# Editing a minibinder against a DUF2799 domain protein

The target is a DUF2799 domain-containing protein from Moraxellaceae.

Target sequence: MINIQQQLTIMVIISSALLTGCQTMSAGECQTADWNKIGQQDGNAGRVDNIGDRVDSCSKNAVVVTPNNIHAYRLGYAQGLGYYCQPHRILDDALAGRNHLDICPLPLQNGLYPFAQAGQRVYQANQKIDQLHSEQNSLSNELQDKKTSETRSKEIRRRQYQLTNELQDAVIELRQARIMLGAL

Starting binder: SLSPEEKAIKLRGFISMAKIFLAFLRELQKEADDGDDDESEALREEIEIYKAFFENWKKSVEEQLQ

All structures and binding outcomes here are computed predictions, not measurements. The binder has 66 residues, and every higher residue number belongs to the target.

The binder rests mainly on its second helix. Glu45, Glu48 and Ile49 meet the target's His71, Arg74 and Leu75, while Phe53 and Trp57 cover the surface around target Gly82, Cys85 and Leu108. Asn56, Ser60 and Gln64 add hydrogen bonds. From the first helix, Phe14 and Phe21 reach target Pro87 and Pro107.

Each mutant is compared with the parent, the best design so far.

## Glu48→Asp and Gln64→Lys

True or false: these two edits together would favor predicted binding.

Result: False; they strongly disfavor it. In the second helix, the shorter Asp48 loses its hydrogen bond to target His71 and only grazes Leu75. The Glu45 bond to His71 and the Ile49 contact with Arg74 also disappear. Lys64 still bonds to Gln86 and adds contact with His88. Neither edit can be blamed alone.

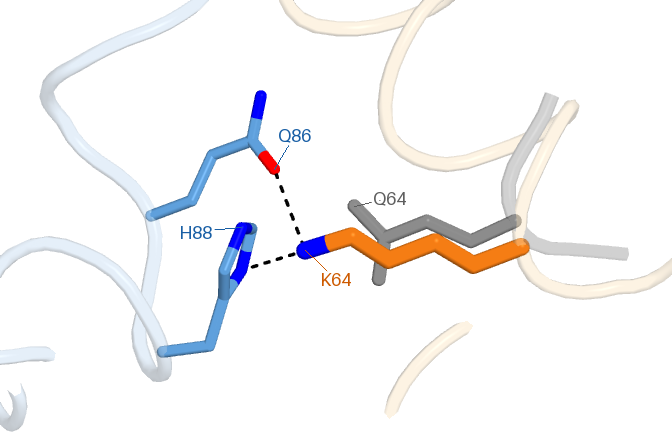
Gln64→Lys beside target Gln86 and His88, with the old side chain gray, the new one orange and target residues blue. Only one of the repeated predictions is pictured each time, with dashes for its possible hydrogen bonds; a bond that most other predictions lack is treated as absent in the text.

## Phe53→Trp

If you tried Phe53→Trp, what outcome would you anticipate?

Result: A steep decline in predicted binding. Phe53 sits at the center of the interface, against target Ala78, Leu81, Gly82, Cys85, Pro105 and Leu108. The mutant has no reliable pose, so the larger double ring probably does not fit this hydrophobic site.

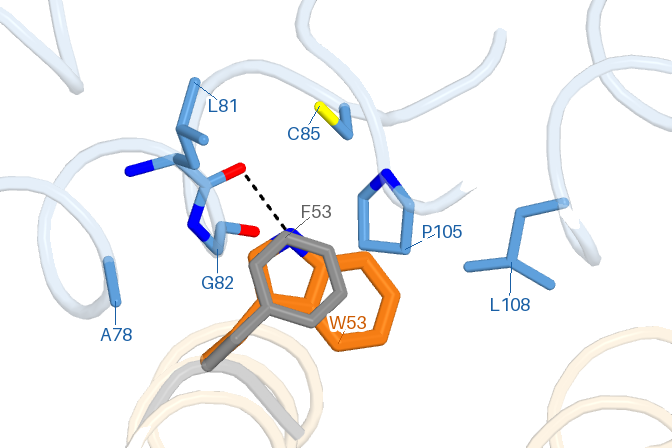
Phe53→Trp with target Ala78, Leu81, Gly82, Cys85, Pro105 and Leu108.

## Lys59→Ser

Is predicted binding preserved in the Lys59→Ser mutant?

Result: No, it's reduced. Lys59, in the second helix, only brushes target Tyr83, and serine makes no lasting contact. Farther away, Glu45 lets go of target His71. The local contacts do not readily explain the decline.

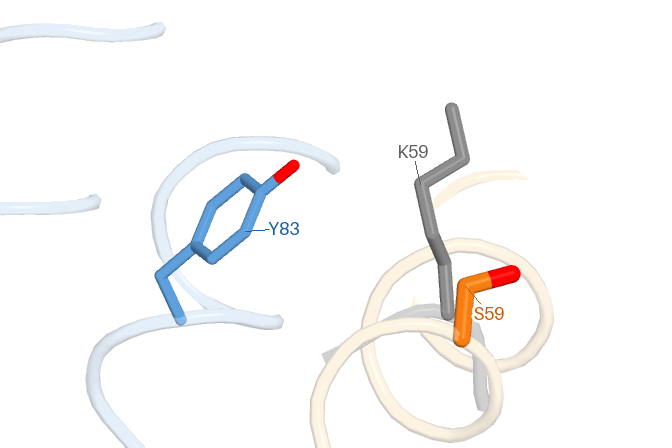
Lys59→Ser near target Tyr83.

## Ala52→Trp

Statement: Ala52→Trp would impair recognition of the target. True?

Result: True, modelled recognition is impaired. Ala52 lightly touches target Leu75, Ala78 and Gln79. Tryptophan presses against Leu75 and Gln79 and bonds to the Leu75 backbone. However, binder Glu48 loses Leu75, and Asn56 loses both Tyr83 and its bond to the Gln79 backbone. The bulky ring seems to gain contacts at its neighbors' expense.

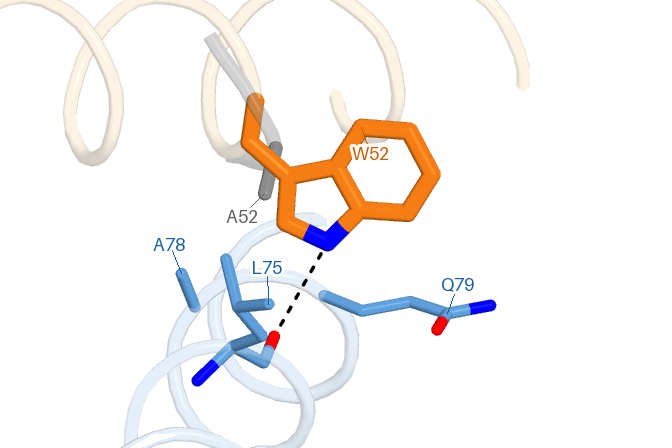
Ala52→Trp with target Leu75, Ala78 and Gln79.

## Lys10→Val

Should Lys10→Val go into the affinity-maturation round?

Result: No; it is predicted to undermine binding. This first-helix position trades a faint contact with target Leu184 for faint ones with Pro87 and Phe115, and binder Phe14 gains Leu108 and Gly111. The contacts offer no clear cause, though valine's β-branched side chain generally suits helices less well than lysine.

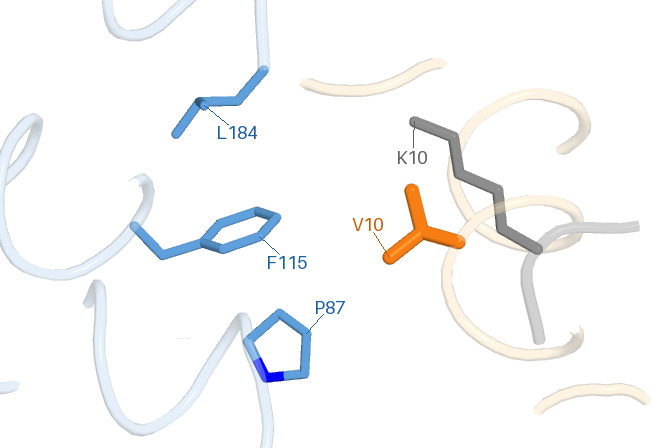
Lys10→Val with target Pro87, Phe115 and Leu184.

## Lys10→Leu and Ser60→Asn

True or false: this pair would favor predicted binding.

Result: False; it disfavors binding by a wide margin. Leu10 settles against target Phe115, while binder Phe14 gains Gly111 and Met17 gains Pro107. Asn60 stays on target Tyr83 but lacks serine's bond to Gln86. It may be too large for this spot, but its effect cannot be separated from that of Leu10.

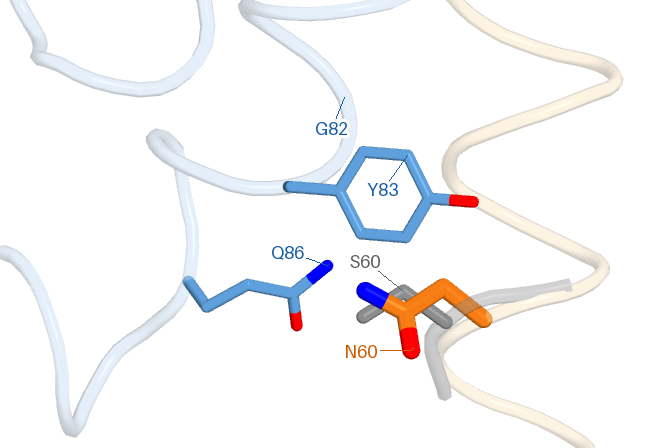
Ser60→Asn with target Gly82, Tyr83 and Gln86.

## Trp57→Val

What outcome would you anticipate from Trp57→Val?

Result: A large decline in predicted binding. Trp57 lies over target Gly82, Cys85 and Leu108 and bonds to the Cys85 backbone. With valine, no dependable pose emerges. A short, branched side chain probably cannot cover the surface that a flat ring does.

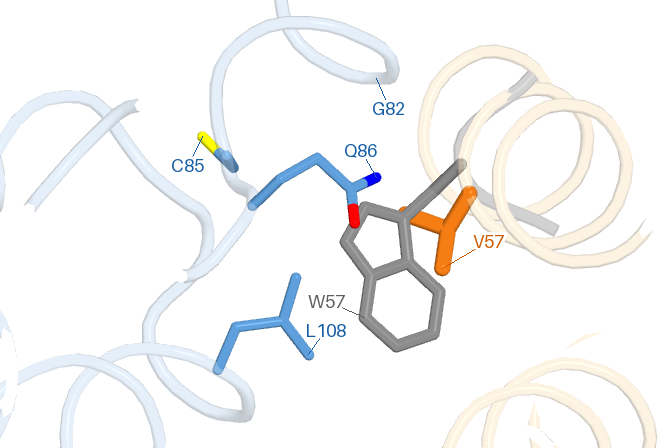
Trp57→Val, overlaid on the parent's pose, with target Gly82, Cys85, Gln86 and Leu108.

## Glu45→Tyr and Glu63→Ala

Is predicted binding preserved with these two edits?

Result: No, it's reduced. Tyr45 still leans on target His71 but lacks glutamate's hydrogen bond. Near the far end of the same helix, Ala63 gives up a light touch on target Tyr83. Either loss could matter, as could removing two negative charges.

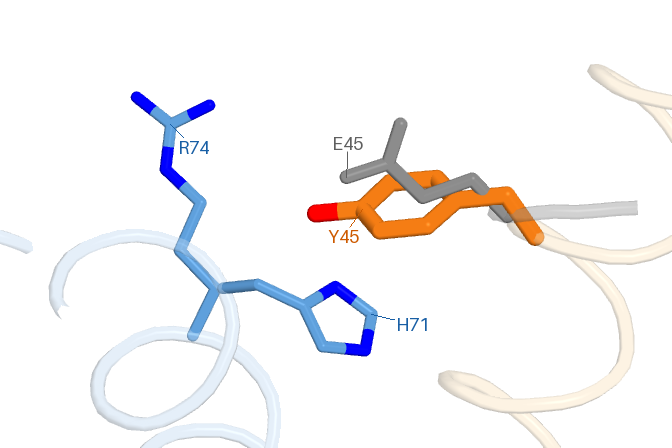
Glu45→Tyr with target His71 and Arg74.

## Ala52→Ile

Statement: Ala52→Ile would impair recognition of the target. True?

Result: True, recognition is expected to suffer. Isoleucine makes fuller contact with target Leu75, Ala78 and Gln79. Yet binder Glu48 and Asn56 lose their bonds to His71 and the Gln79 backbone, and Ile49 leaves Arg74. As with tryptophan, extra bulk here appears to keep the helix from seating closely.

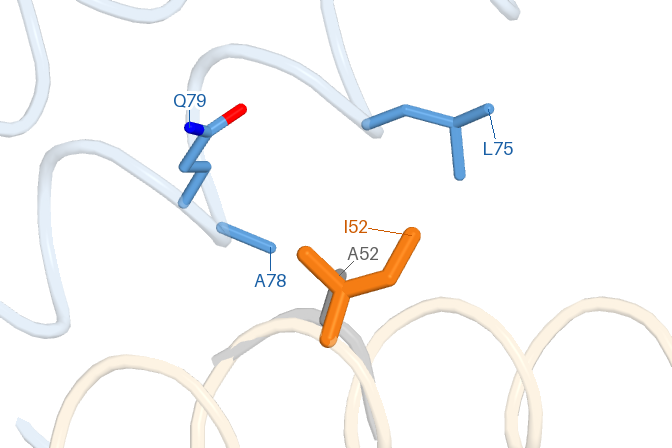
Ala52→Ile with target Leu75, Ala78 and Gln79.

## Phe21→Thr and Ala52→Gly

Should this pair go into the affinity-maturation round?

Result: No; predicted binding falls sharply, and the pose becomes uncertain. Threonine replaces the ring that rests on target Pro107, and glycine removes the methyl group facing Leu75, Ala78 and Gln79. Glycine may also loosen the second helix, but either edit could be responsible.

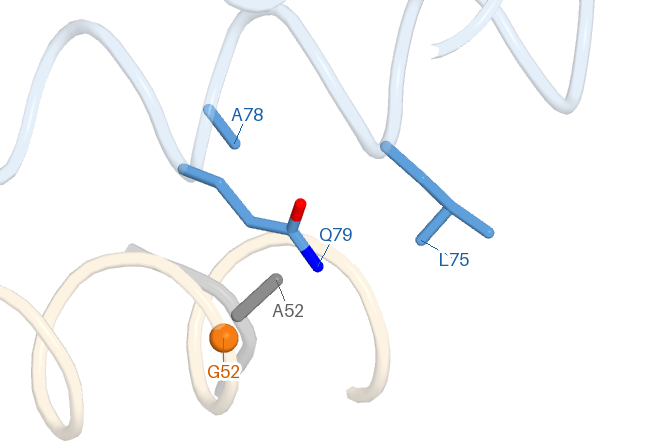
Ala52→Gly with target Leu75, Ala78 and Gln79.

## Ser1→Val and Phe21→Ile

True or false: these edits together would favor predicted binding.

Result: False; it is essentially unaffected, and the parent stays. The binder's N-terminus loses its backbone hydrogen bond to target Gly182, and position 21 loses Pro107. Neither new residue holds a steady target contact, so both original contacts look dispensable.

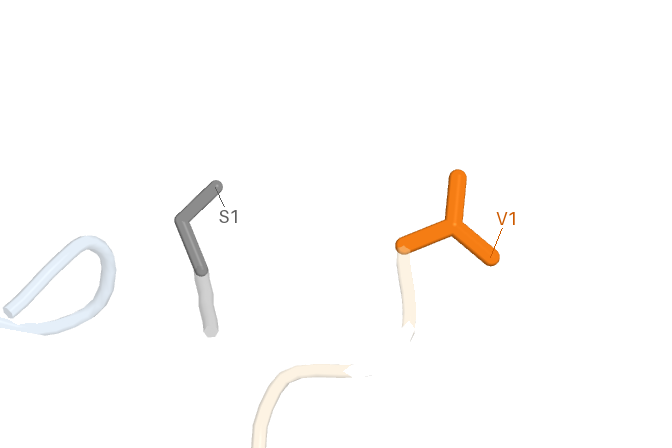
Ser1→Val, with the parent overlaid on the mutant's pose and no target residue near enough to draw.

## Ser1→Lys and Phe53→Leu

If you tried these two edits, what would you anticipate?

Result: A severe decline in predicted binding, with no trustworthy pose. Leucine is hydrophobic but lacks the broad ring that spans target Ala78, Gly82, Pro105 and their neighbors. Since position 1 tolerates valine and position 53 rejects tryptophan, Leu53 is the likelier cause, although Lys1 is not tested alone.

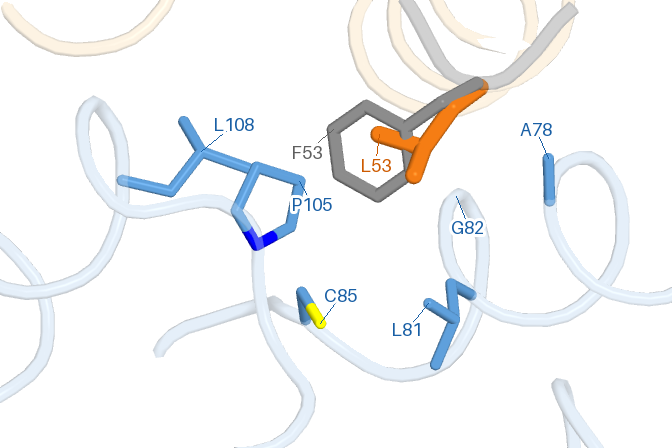
Phe53→Leu with target Ala78, Leu81, Gly82, Cys85, Pro105 and Leu108.

## Asn56→Asp

Is predicted binding preserved in the Asn56→Asp mutant?

Result: No, it's greatly reduced, and the binder finds no convincing pose. Asn56 touches target Gln79 and Tyr83 and bonds to the Gln79 backbone. Aspartate is similar in size but cannot donate a hydrogen bond from its side chain. It would plausibly put a negative charge against a backbone carbonyl.

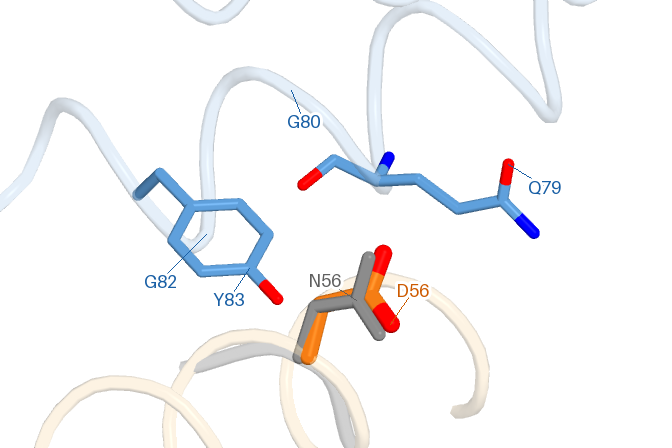
Asn56→Asp, overlaid on the parent's pose, with target Gln79, Gly80, Gly82 and Tyr83.

## Ile49→Lys

Statement: Ile49→Lys would impair recognition of the target. True?

Result: True, modelled recognition is badly impaired. Ile49 nestles against target Arg74 and Leu75. The mutant adopts a different pose, in which Lys49 has no steady target contact. Replacing a hydrophobic group with a positive charge beside an arginine is the likely trouble.

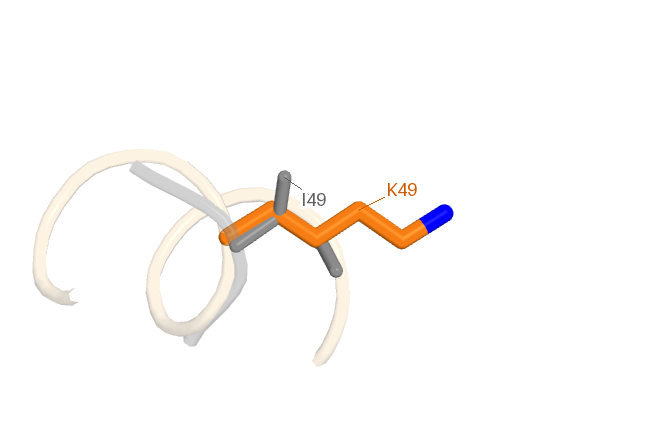
Ile49→Lys, with the parent overlaid on the mutant's pose and no target residue near enough to draw.

## Trp57→Phe

Should Trp57→Phe go into the affinity-maturation round?

Result: Yes; it is predicted to boost binding, and this mutant becomes the parent. Phenylalanine gives up the bond to the target's Cys85 backbone but keeps contact with Gly82, Cys85 and Leu108 and adds Gln86. Binder Leu2 gains Ala183, and Phe14 gains Leu108 and Gly111. Taken with the valine result, this suggests that the site needs a flat ring more than a hydrogen bond, and that the smaller ring fits better.

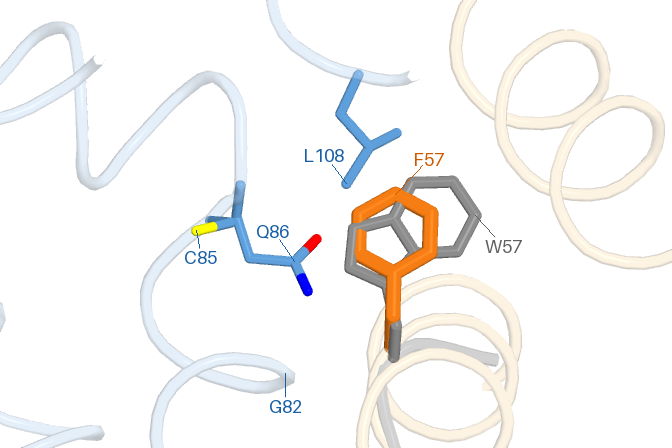
Trp57→Phe with target Gly82, Cys85, Gln86 and Leu108.

## Asn56→Ser and Ser60→Ala

True or false: relative to the Phe57 parent, this pair would favor predicted binding.

Result: True, and both edits are carried into the new parent. Ser56 keeps the bond to the target's Gln79 backbone, since a hydroxyl can donate where aspartate cannot. Ala60 loses the bond to Gln86 but stays on Tyr83, and binder Glu63 now rests against Tyr83 and bonds to it. Smaller side chains may let the helix settle closer, though the credit belongs to the pair.

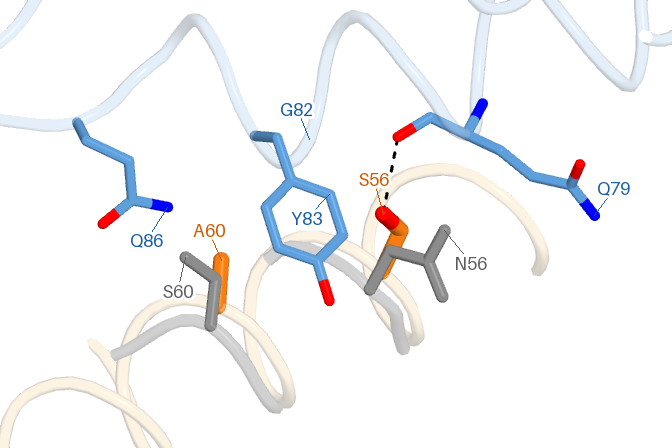
Asn56→Ser and Ser60→Ala with target Gln79, Gly82, Tyr83 and Gln86.

## Glu46→Asp and Glu48→Asp

If you tried these two edits, what would you anticipate?

Result: Essentially no change in predicted binding, so the parent stays. Asp46 loses the parent's salt bridge to target Arg74, Asp48 loses the bond to His71, and binder Ile49 slips off Leu75. These contacts seem expendable here. That casts suspicion on Lys64 in the earlier Asp48 mutant, though the parents differ.

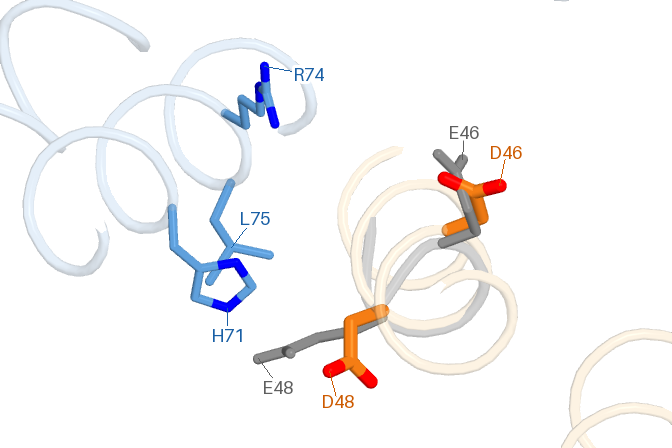
Glu46→Asp and Glu48→Asp with target His71, Arg74 and Leu75.

## What does this target want from a binder?

The best design overall carries Asn56→Ser, Trp57→Phe and Ser60→Ala. It is predicted to bind far better than the starting design, with a confidently modelled interface.

Final binder: SLSPEEKAIKLRGFISMAKIFLAFLRELQKEADDGDDDESEALREEIEIYKAFFESFKKAVEEQLQ

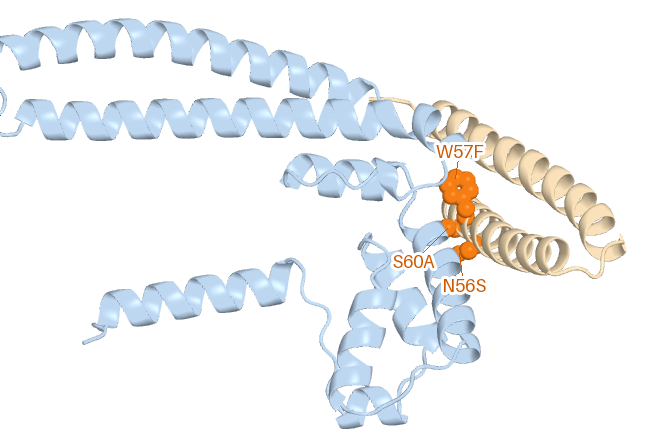
The whole final complex, with the target pale blue, the binder pale orange and the side chains that differ from the start as orange spheres.

The predictions favor a hydrophobic center on the binder's second helix, with phenylalanines at 53 and 57 covering target Gly82, Cys85 and Leu108. Ile49 supplies hydrophobic contact with target Arg74 and Leu75, and Phe14 adds support from the first helix.

Beside that center, they favor small side chains: alanine at 52, and a neutral hydrogen-bond donor, serine, at 56 paired with alanine at 60. These face the target helix running from Leu75 to Tyr83. The terminal bond to Gly182, the contact with Pro107 and the glutamate bonds from 46 and 48 appear less important.

They disfavor extra bulk at 52 or 53, valine at 57, positive charge at 49 and negative charge at 56. Lys10 and Lys59 are best kept despite their slight contacts. On this target, a close fit appears to count for more than added contacts or hydrogen bonds.